Side-chain changes in a minibinder against an Ustilaginaceae embryo-specific protein

The target was an embryo-specific protein from Ustilaginaceae, possibly a single domain of it.

Target sequence: MVNRFAPVDSIHQALHAYHVVADERGEIVSSVHYCSCSATGEHFQCLIYDSDRADAKLIGVEYMIPEEVFLGLPEEEKRFWHSHVYEVMSGSLVLIGLRAGAVAEAAASAVKGAEDAIKAVAGDGATGGAVPDAAELAALNRVKKLYGKAIHTWHPPTSAVPLGVPRLMMPSDPKHGGVPQEMIQDRDERYGVNTERKKQQRHQKLSDSYVPNSAADQYIHSVKTLQFTAEERQVRPA

Starting binder sequence: DDDDDDEEKVKKLMRILIKALEKVKDPENKRIIIRFLRMILHSTDDDNPDMKHLKKKARRVIRRAERR

The two are predicted to dock like this:
């Protein structure tokens, strides 16, 4: 049987992250990322929504790649990409959902009891419930070593439709104050998480030794960064 | 302690997925299991001998499953 929704059904994790408009450090938005990984497990791709509600707006996309792929990029392309170490170690990046339904069903076809065992580790597939700490730490141990390129296409608070050009987005960073405490409190209340507990746990259980490649995150240390514009171009005839 | 319990849960999950991959006949279910198992492989460190051994076994079983 053909599953015509296989691309979206392969989404297996939901993460909450704070995104900053790359050239507007004071413009921080709350976002929920619905991510799937490639067949090799090396790359991730995410649909980004403004919430986890049924009527959430699709506001962007993000791609995540491993360091060896990032290092092979042209130097100008590297300027679009950011690391995730600060987001993970600070507790600002959290998993709010983990969906293992497809693999649970596939495994249950061959091994009795596999579905229950998988749900015990990865959760029962319900959104809004707590993700088990072990599953979150494993997922974020991977994400910590990935480089992301995030692009938003819609800012719903100012417009009922997606207007204008896409915007390059970056994570918050420690040099420019991090995420405001009231935004952290709002996120924690909404999703039932404790950011400070996660920060302490991650410093205890995840290695601090990974240092992101310095070609990433140029937006942190420079007064100039990349941002998209629209340009009128001559249409070439067929 | 909580750290030991968490790691044991991941190991148990890996063992179940390895066993399922050895038995699964359906090609689509096979691909689903392989992808999830690879995700776990990339998400876990090789710091202790039990995990290192289990990951090595998982890689071997994946290779066999892709060949058949």
């Amino acid at each position: 049987m053909v599953n015509r929704f296989a691309p979206v059904d392969s989404i297996h994790q939901a993460l909450h992250a704070y995104h900053v408009v790359a050239d507007e450090r004071g413009e921080i938005v709350s976002s929920v990322h619905y991510c799937s990984c490639s067949a090799t497990g090396e790359h991730f791709q995410c649909l980004i929504y403004d919430s986890d509600r049924a009527d959430a707006k699709l506001i962007g996309v993000e791609y995540m790649i491993p360091e060896e792929v990032f290092l092979g990029l042209p130097e100008e392309e590297k300027r679009f990409w950011h690391s995730h170490v600060y987001e993970v170690m600070s507790g600002s990046l959290v998993l709010i959902g983990l969906r293992a339904g497809a693999v649970a069903e596939a495994a249950a076809s061959a091994v009795k009891g596999a579905e229950d065992a998988i749900k015990a580790v990865a959760g029962d597939g319900a959104t809004g419930g707590a993700v088990p700490d072990a599953a979150e730490l494993a997922a974020l141990n991977r994400v910590k070593k990935l480089y992301g390129k995030a692009i938003h296409t819609w800012h719903p608070p100012t417009s009922a439709v997606p207007l204008g050009v896409p915007r390059l987005m970056m994570p918050s960073d420690p040099k420019h104050g991090g995420v405001p405490q009231e935004m952290i409190q709002d996120r924690d209340e909404r999703y039932g998480v404790n950011t400070e507990r996660k920060k302490q746990q991650r410093h205890q259980k995840l290695s601090d030794s990974y240092v992101p490649n310095s070609a990433a995150d140029q937006y942190i240390h420079s007064v100039k960064t990349l941002q998209f514009t629209a340009e009128e171009r001559q249409v070439r005839p067929a | 302690d909580d750290d030991d319990d968490d790691e044991e849960k991941v190991k148990k999950l890996m063992r179940i997925l390895i066993k399922a991959l050895e038995k699964v006949k359906d090609p689509e279910n096979k691909r689903i299991i392989i992808r999830f198992l690879r995700m776990i492989l990339h998400s876990t460190d090789d710091d202790n001998p039990d995990m290192k051994h289990l990951k090595k076994k998982a890689r071997r079983v994946i290779r066999r499953a892709e060949r058949r």

All structures and binding outcomes described here were predicted by computation, and none was measured.

1. The change D6N neutralized an aspartate in the binder's first helix that touched target A134 and formed a salt bridge with K205. Predicted binding was essentially unchanged, so the starting sequence remained the working design. Asparagine kept the A134 contact but lost the salt bridge, which suggested that this charge pair contributed little.

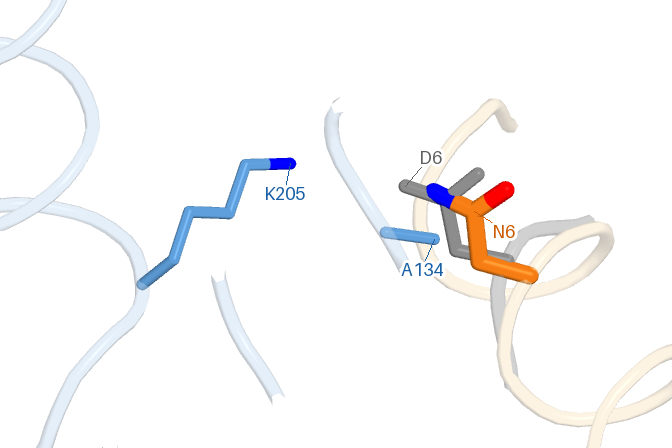
D6N, with the old side chain in gray, the new one in orange and target A134 and K205 in blue. Each close-up shows one of several predicted models, with close polar atoms joined by dashes; the text follows the consensus of the predictions, so the two can differ.

2. In the second helix, I33L + F36L + R38Q replaced residues lying against target A106, V103 and T40, respectively. The variant underperformed in silico and was set aside. It could not be placed reliably on the target, so altered hydrophobic shape and lost charge could not be distinguished as causes.

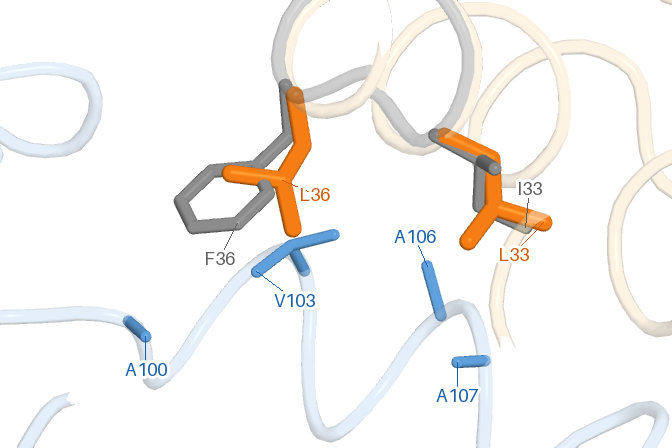
I33L and F36L, laid onto the earlier pose, near target V103 and A106.

3. N29L + R35M removed polar groups from the second helix. Binder N29 had touched target A106 and hydrogen-bonded to S109, while binder R35 had bonded to the target's S10 backbone and rested on C37, S38 and A39. The modelled interaction got weaker, and neither change was kept. No trustworthy pose emerged, although the inability of either new side chain to replace those hydrogen bonds was a plausible cause.

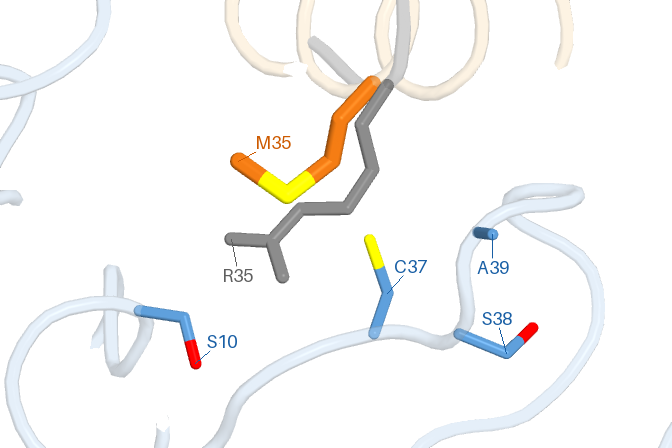
R35M, superimposed on the earlier pose, with target S10, C37, S38 and A39.

4. F36M + E66R altered a binder ring resting on target V103 and a third-helix glutamate with no steady target contact. The pair was predicted to weaken binding and was discarded. With the binder's placement uncertain, neither change could be singled out.

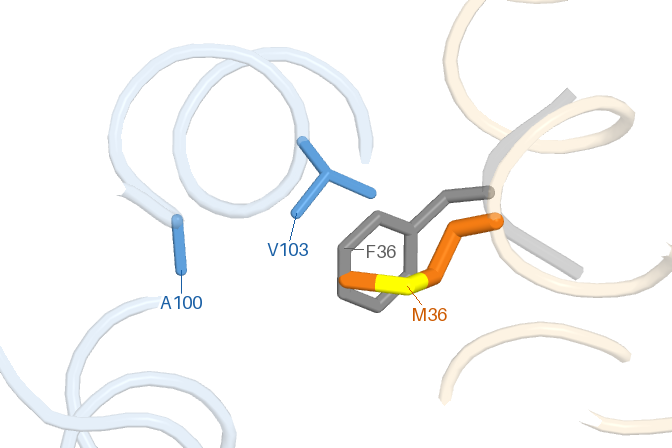
F36M beside target A100 and V103.

5. D6L + K9D + M39L changed three contacting residues: D6 had met target A134 and K205, K9 target V121, and M39 target H12 and C37. This variant outperformed the start in silico and became the working design. In a shifted pose, binder L6 lay against target A134 and L137, binder D9 stayed by target V121, and binder L39 reached target Q13, L95 and L98. Binder V10, K12 and F36 also gained contacts. Better hydrophobic packing probably outweighed the lost salt bridges to target K205, though no change was isolated.

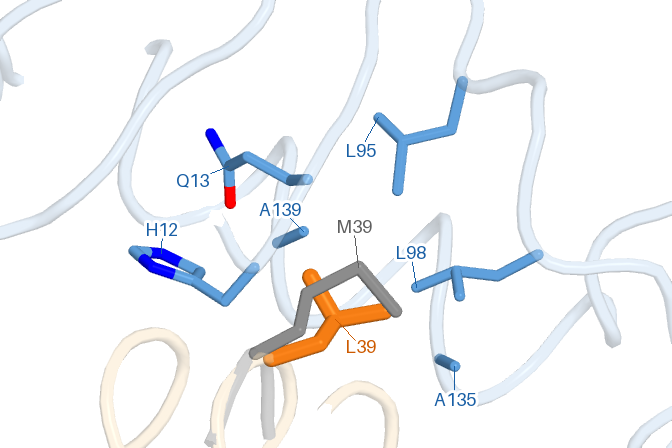
M39L, with the old binder laid onto the new pose, among target H12, Q13, L95 and L98.

6. L6I + K23R + S43T made conservative replacements where L6 touched target A134 and L137, K23 grazed target A110 and V111, and S43 met target A138 and A139. The modelled interaction held level, leaving the working design in place. Binder I6 contacted target L137 and A138, and binder T43 retained target A139, so similar side chains apparently offered equivalent packing.

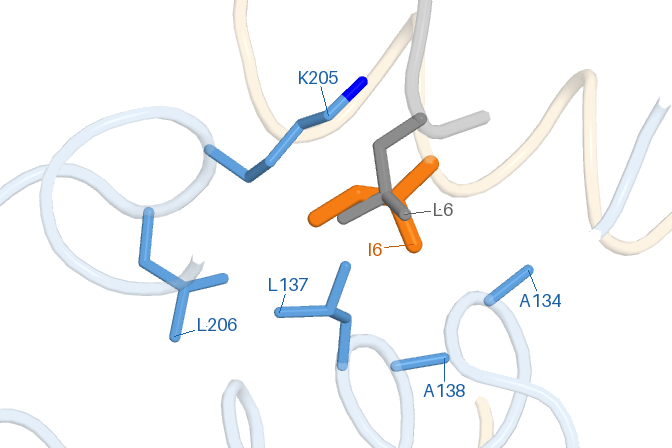
L6I near target A134, L137 and A138.

7. D2K + I16V + R64E involved D2, which brushed target Q204 and K205, I16, which sat on target A114, A117 and I118, and the non-contacting R64. Binding was predicted to strengthen, and all three changes were carried forward. Binder K2 hydrogen-bonded to the target's H203 backbone and lay along Q204, K205 and L206, while the smaller binder V16 gave up target A117. The lysine's reach offered the most visible explanation, but the other changes may have contributed.

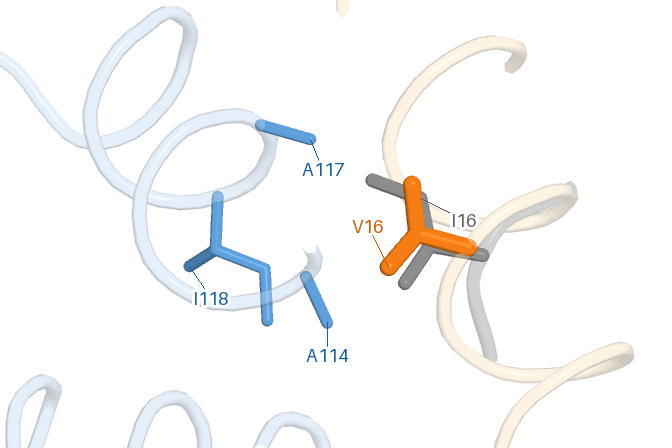
I16V against target A114, A117 and I118.

8. K2W + N29H replaced that lysine, with its contacts from target H203 to L206, and the asparagine facing target A106 and S109. The modelled interaction got stronger, making this the working design. Binder W2 settled on target A138 and N141, and binder H29 preserved the asparagine's contacts, including the hydrogen bond. Binder D1 and D3 gained backbone hydrogen bonds to target S207 and K205. Either the rearranged terminus or the histidine could have supplied the benefit.

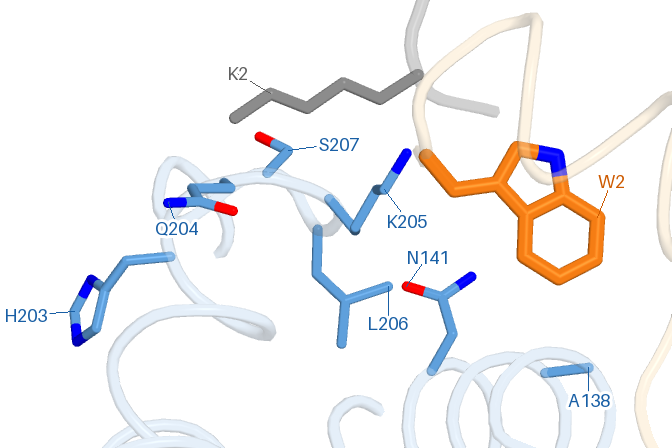
K2W with target A138, N141 and the stretch from H203 to S207.

9. In the first helix, L6M + D9Y changed the leucine on target A134 and L137 and the aspartate beside target V121. Predicted binding weakened sharply, and the variant was dropped. Tyrosine spread across target V121, A134, A135 and A138, while methionine kept only L137. The pose shifted and the terminal backbone bonds to target K205 and S207 disappeared, suggesting that the bulky ring may have displaced the binder.

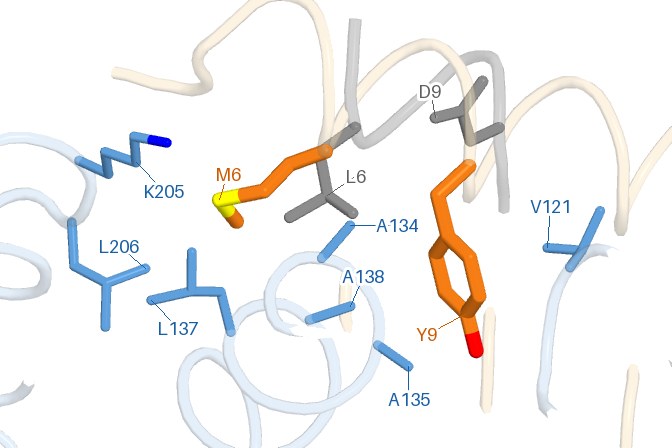
D9Y and L6M among target V121, A134, A135, L137 and A138.

10. F36M alone replaced the second-helix ring, which by now touched target L98, R99, V103 and P132. It was predicted to strengthen binding and was retained. Methionine contacted target L98, V103, P132 and A135, and its flexibility probably suited this nonpolar patch better than a rigid ring. The contrast with variant 4 could have reflected the earlier pose or the accompanying E66R.

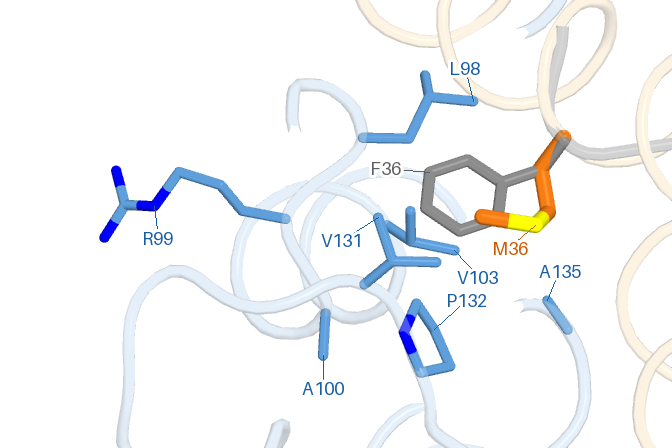
F36M surrounded by target L98, R99, V103, P132 and A135.

11. A20M + I33N + T44W altered an alanine against target A107, an isoleucine against target A106 and a loop threonine just reaching target R142. The variant underperformed badly in silico and was not adopted. No dependable pose was obtained. Crowding at binder position 20 or 44 and polarity at position 33 were all possible causes.

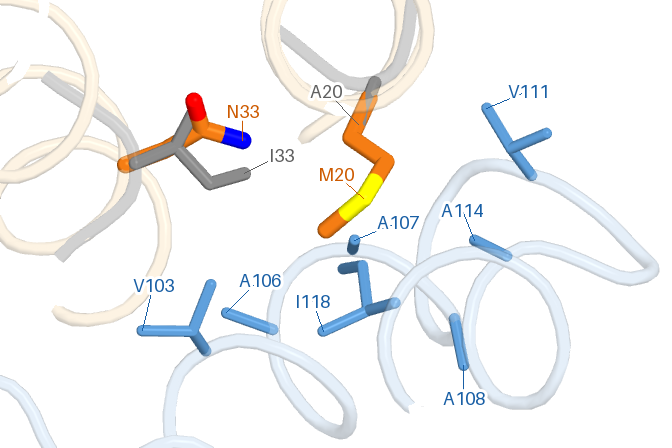
A20M and I33N, overlaid on the earlier pose, near target V103, A106 and A107.

12. D1S + W2P + D9E changed D1, which formed a salt bridge with target K145 and a backbone bond with S207, W2, which lay on target A138 and N141, and D9, beside target V121. Predicted binding scarcely moved, and the working design stood. The binder's first two residues largely disengaged, while its E9 kept target V121 and added a salt bridge to K205. Either that bridge compensated or the terminal contacts were dispensable.

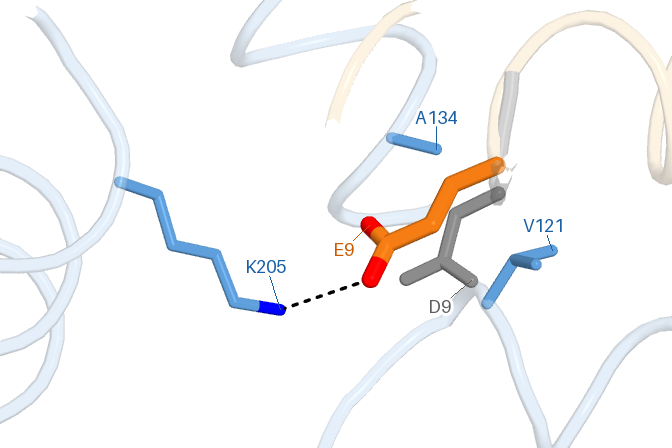
D9E with target V121, A134 and K205.

13. D1S + W2K + R31E again removed the contacts of D1 with target K145 and S207 and of W2 with target A138 and N141, and reversed a non-contacting charge in the second helix. The modelled interaction strengthened, and this became the working design. Binder S1 had no steady partner, nor did E31, but K2 regained its hold on target H203 to L206. The lysine plausibly helped, hinting that variant 8 owed more to histidine than to tryptophan, although neither comparison isolated a change.

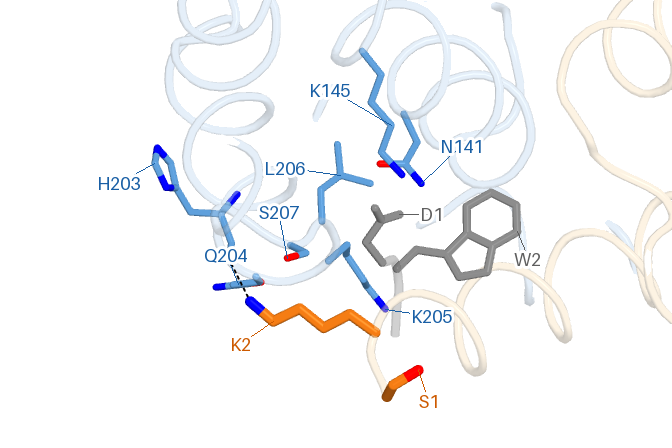
W2K and D1S near target N141, K145 and H203 to S207.

14. D3S + L13K + H42Q affected D3, which skimmed target N141, L13, which nestled among target I118, V121 and P132, and H42, which touched target H12 and C37 and made a backbone hydrogen bond with R142. Binding was predicted to be far weaker, so the changes were rejected. The complex could not be modelled with confidence. Placing a charge in a hydrophobic cluster was a likely cause, though losing the histidine may also have mattered.

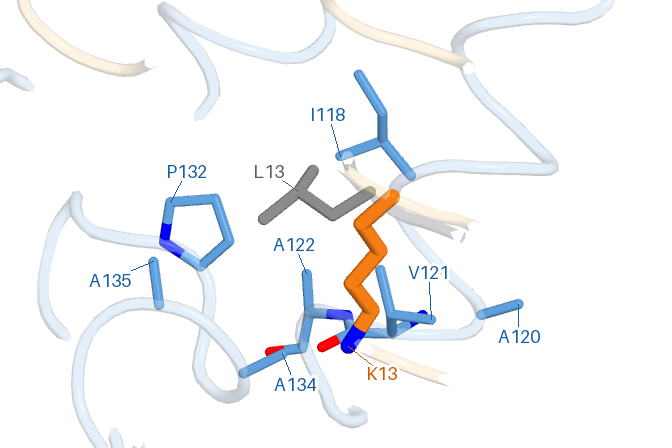
L13K, laid onto the earlier pose, among target I118, V121 and P132.

15. V24S replaced a loop valine in glancing contact with target S109 and A110. It made no appreciable difference in silico and was not kept. Serine still grazed target A110, consistent with a peripheral position that tolerated polarity.

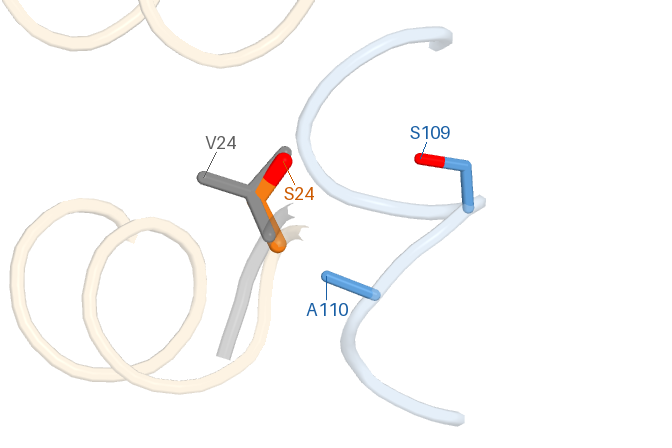
V24S beside target S109 and A110.

16. V10M + K23R + L39M lengthened V10, on target A134, K23, at the edge of target A110 and V111, and L39, on target Q13 and L95. The modelled interaction got weaker, and the working design stayed. Binder M10 additionally reached target A135 and A138, and the other two kept their partners, but binder L13 lost target P132. The larger residue at position 10 may have disturbed neighbouring packing.

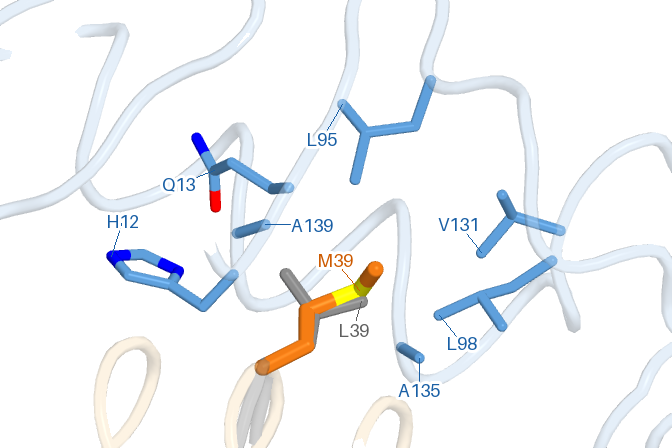
L39M near target Q13, L95 and L98.

17. V10M + H29Y + T44Q changed the valine on target A134, the histidine that touched target A106 and hydrogen-bonded to S109, and the threonine brushing target R142. The variant underperformed in silico and was set aside. Tyrosine hydrogen-bonded to target E105 instead of S109, methionine moved to A138, and glutamine remained marginal. Binder L13 again lost target P132, casting suspicion on the shared V10M without proving it responsible.

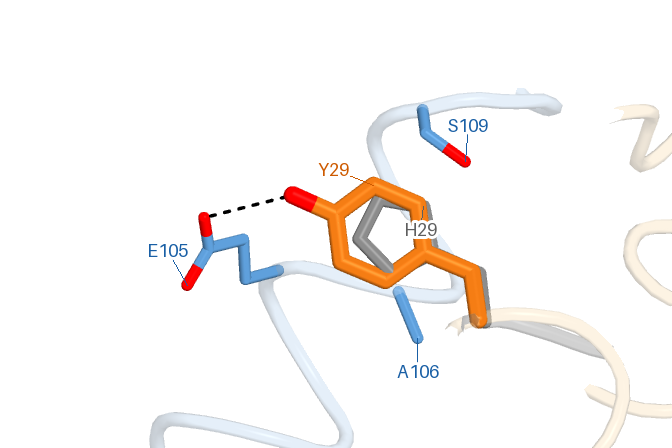
H29Y with target E105, A106 and S109.

The best design was variant 13, which had a confidently modelled interface and was predicted to bind far more strongly than the start. It carried D1S + D2K + D6L + K9D + I16V + N29H + R31E + F36M + M39L + R64E.

Final binder sequence: SKDDDLEEDVKKLMRVLIKALEKVKDPEHKEIIIRMLRLILHSTDDDNPDMKHLKKKARRVIREAERR

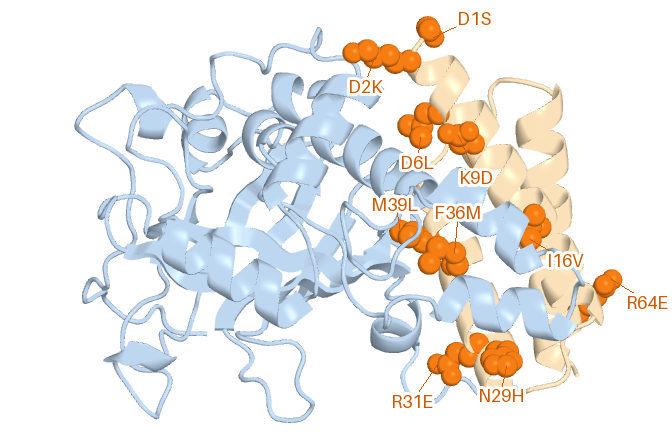
The final complex, with the target in pale blue, the binder in pale orange and side chains that differ from the start as orange spheres.

Overall, the predictions favored moderately sized nonpolar side chains against this alanine-rich target. On the binder's first helix, L6, V10, L13, V16 and A20 covered a target surface including A107, A114, I118, V121, A134 and L137. On its second helix, I32, I33, M36 and L39 met target L95, L98, V103, A106 and P132, with methionine at position 36 the only gain shown in isolation. Around this core, the favored design used hydrogen-bonding residues: binder K2 at the target's H203 backbone, binder H29 at target S109, and binder R35 at the target's G97 backbone. Binder H42 and D45 engaged target R142.

The predictions disfavored variants with an aromatic ring at binder position 9, added bulk at 10 or 20, charge or polarity at 13 or 33, or nonpolar replacements at 29 and 35. These cautions all came from combined changes and were therefore less certain for any single position.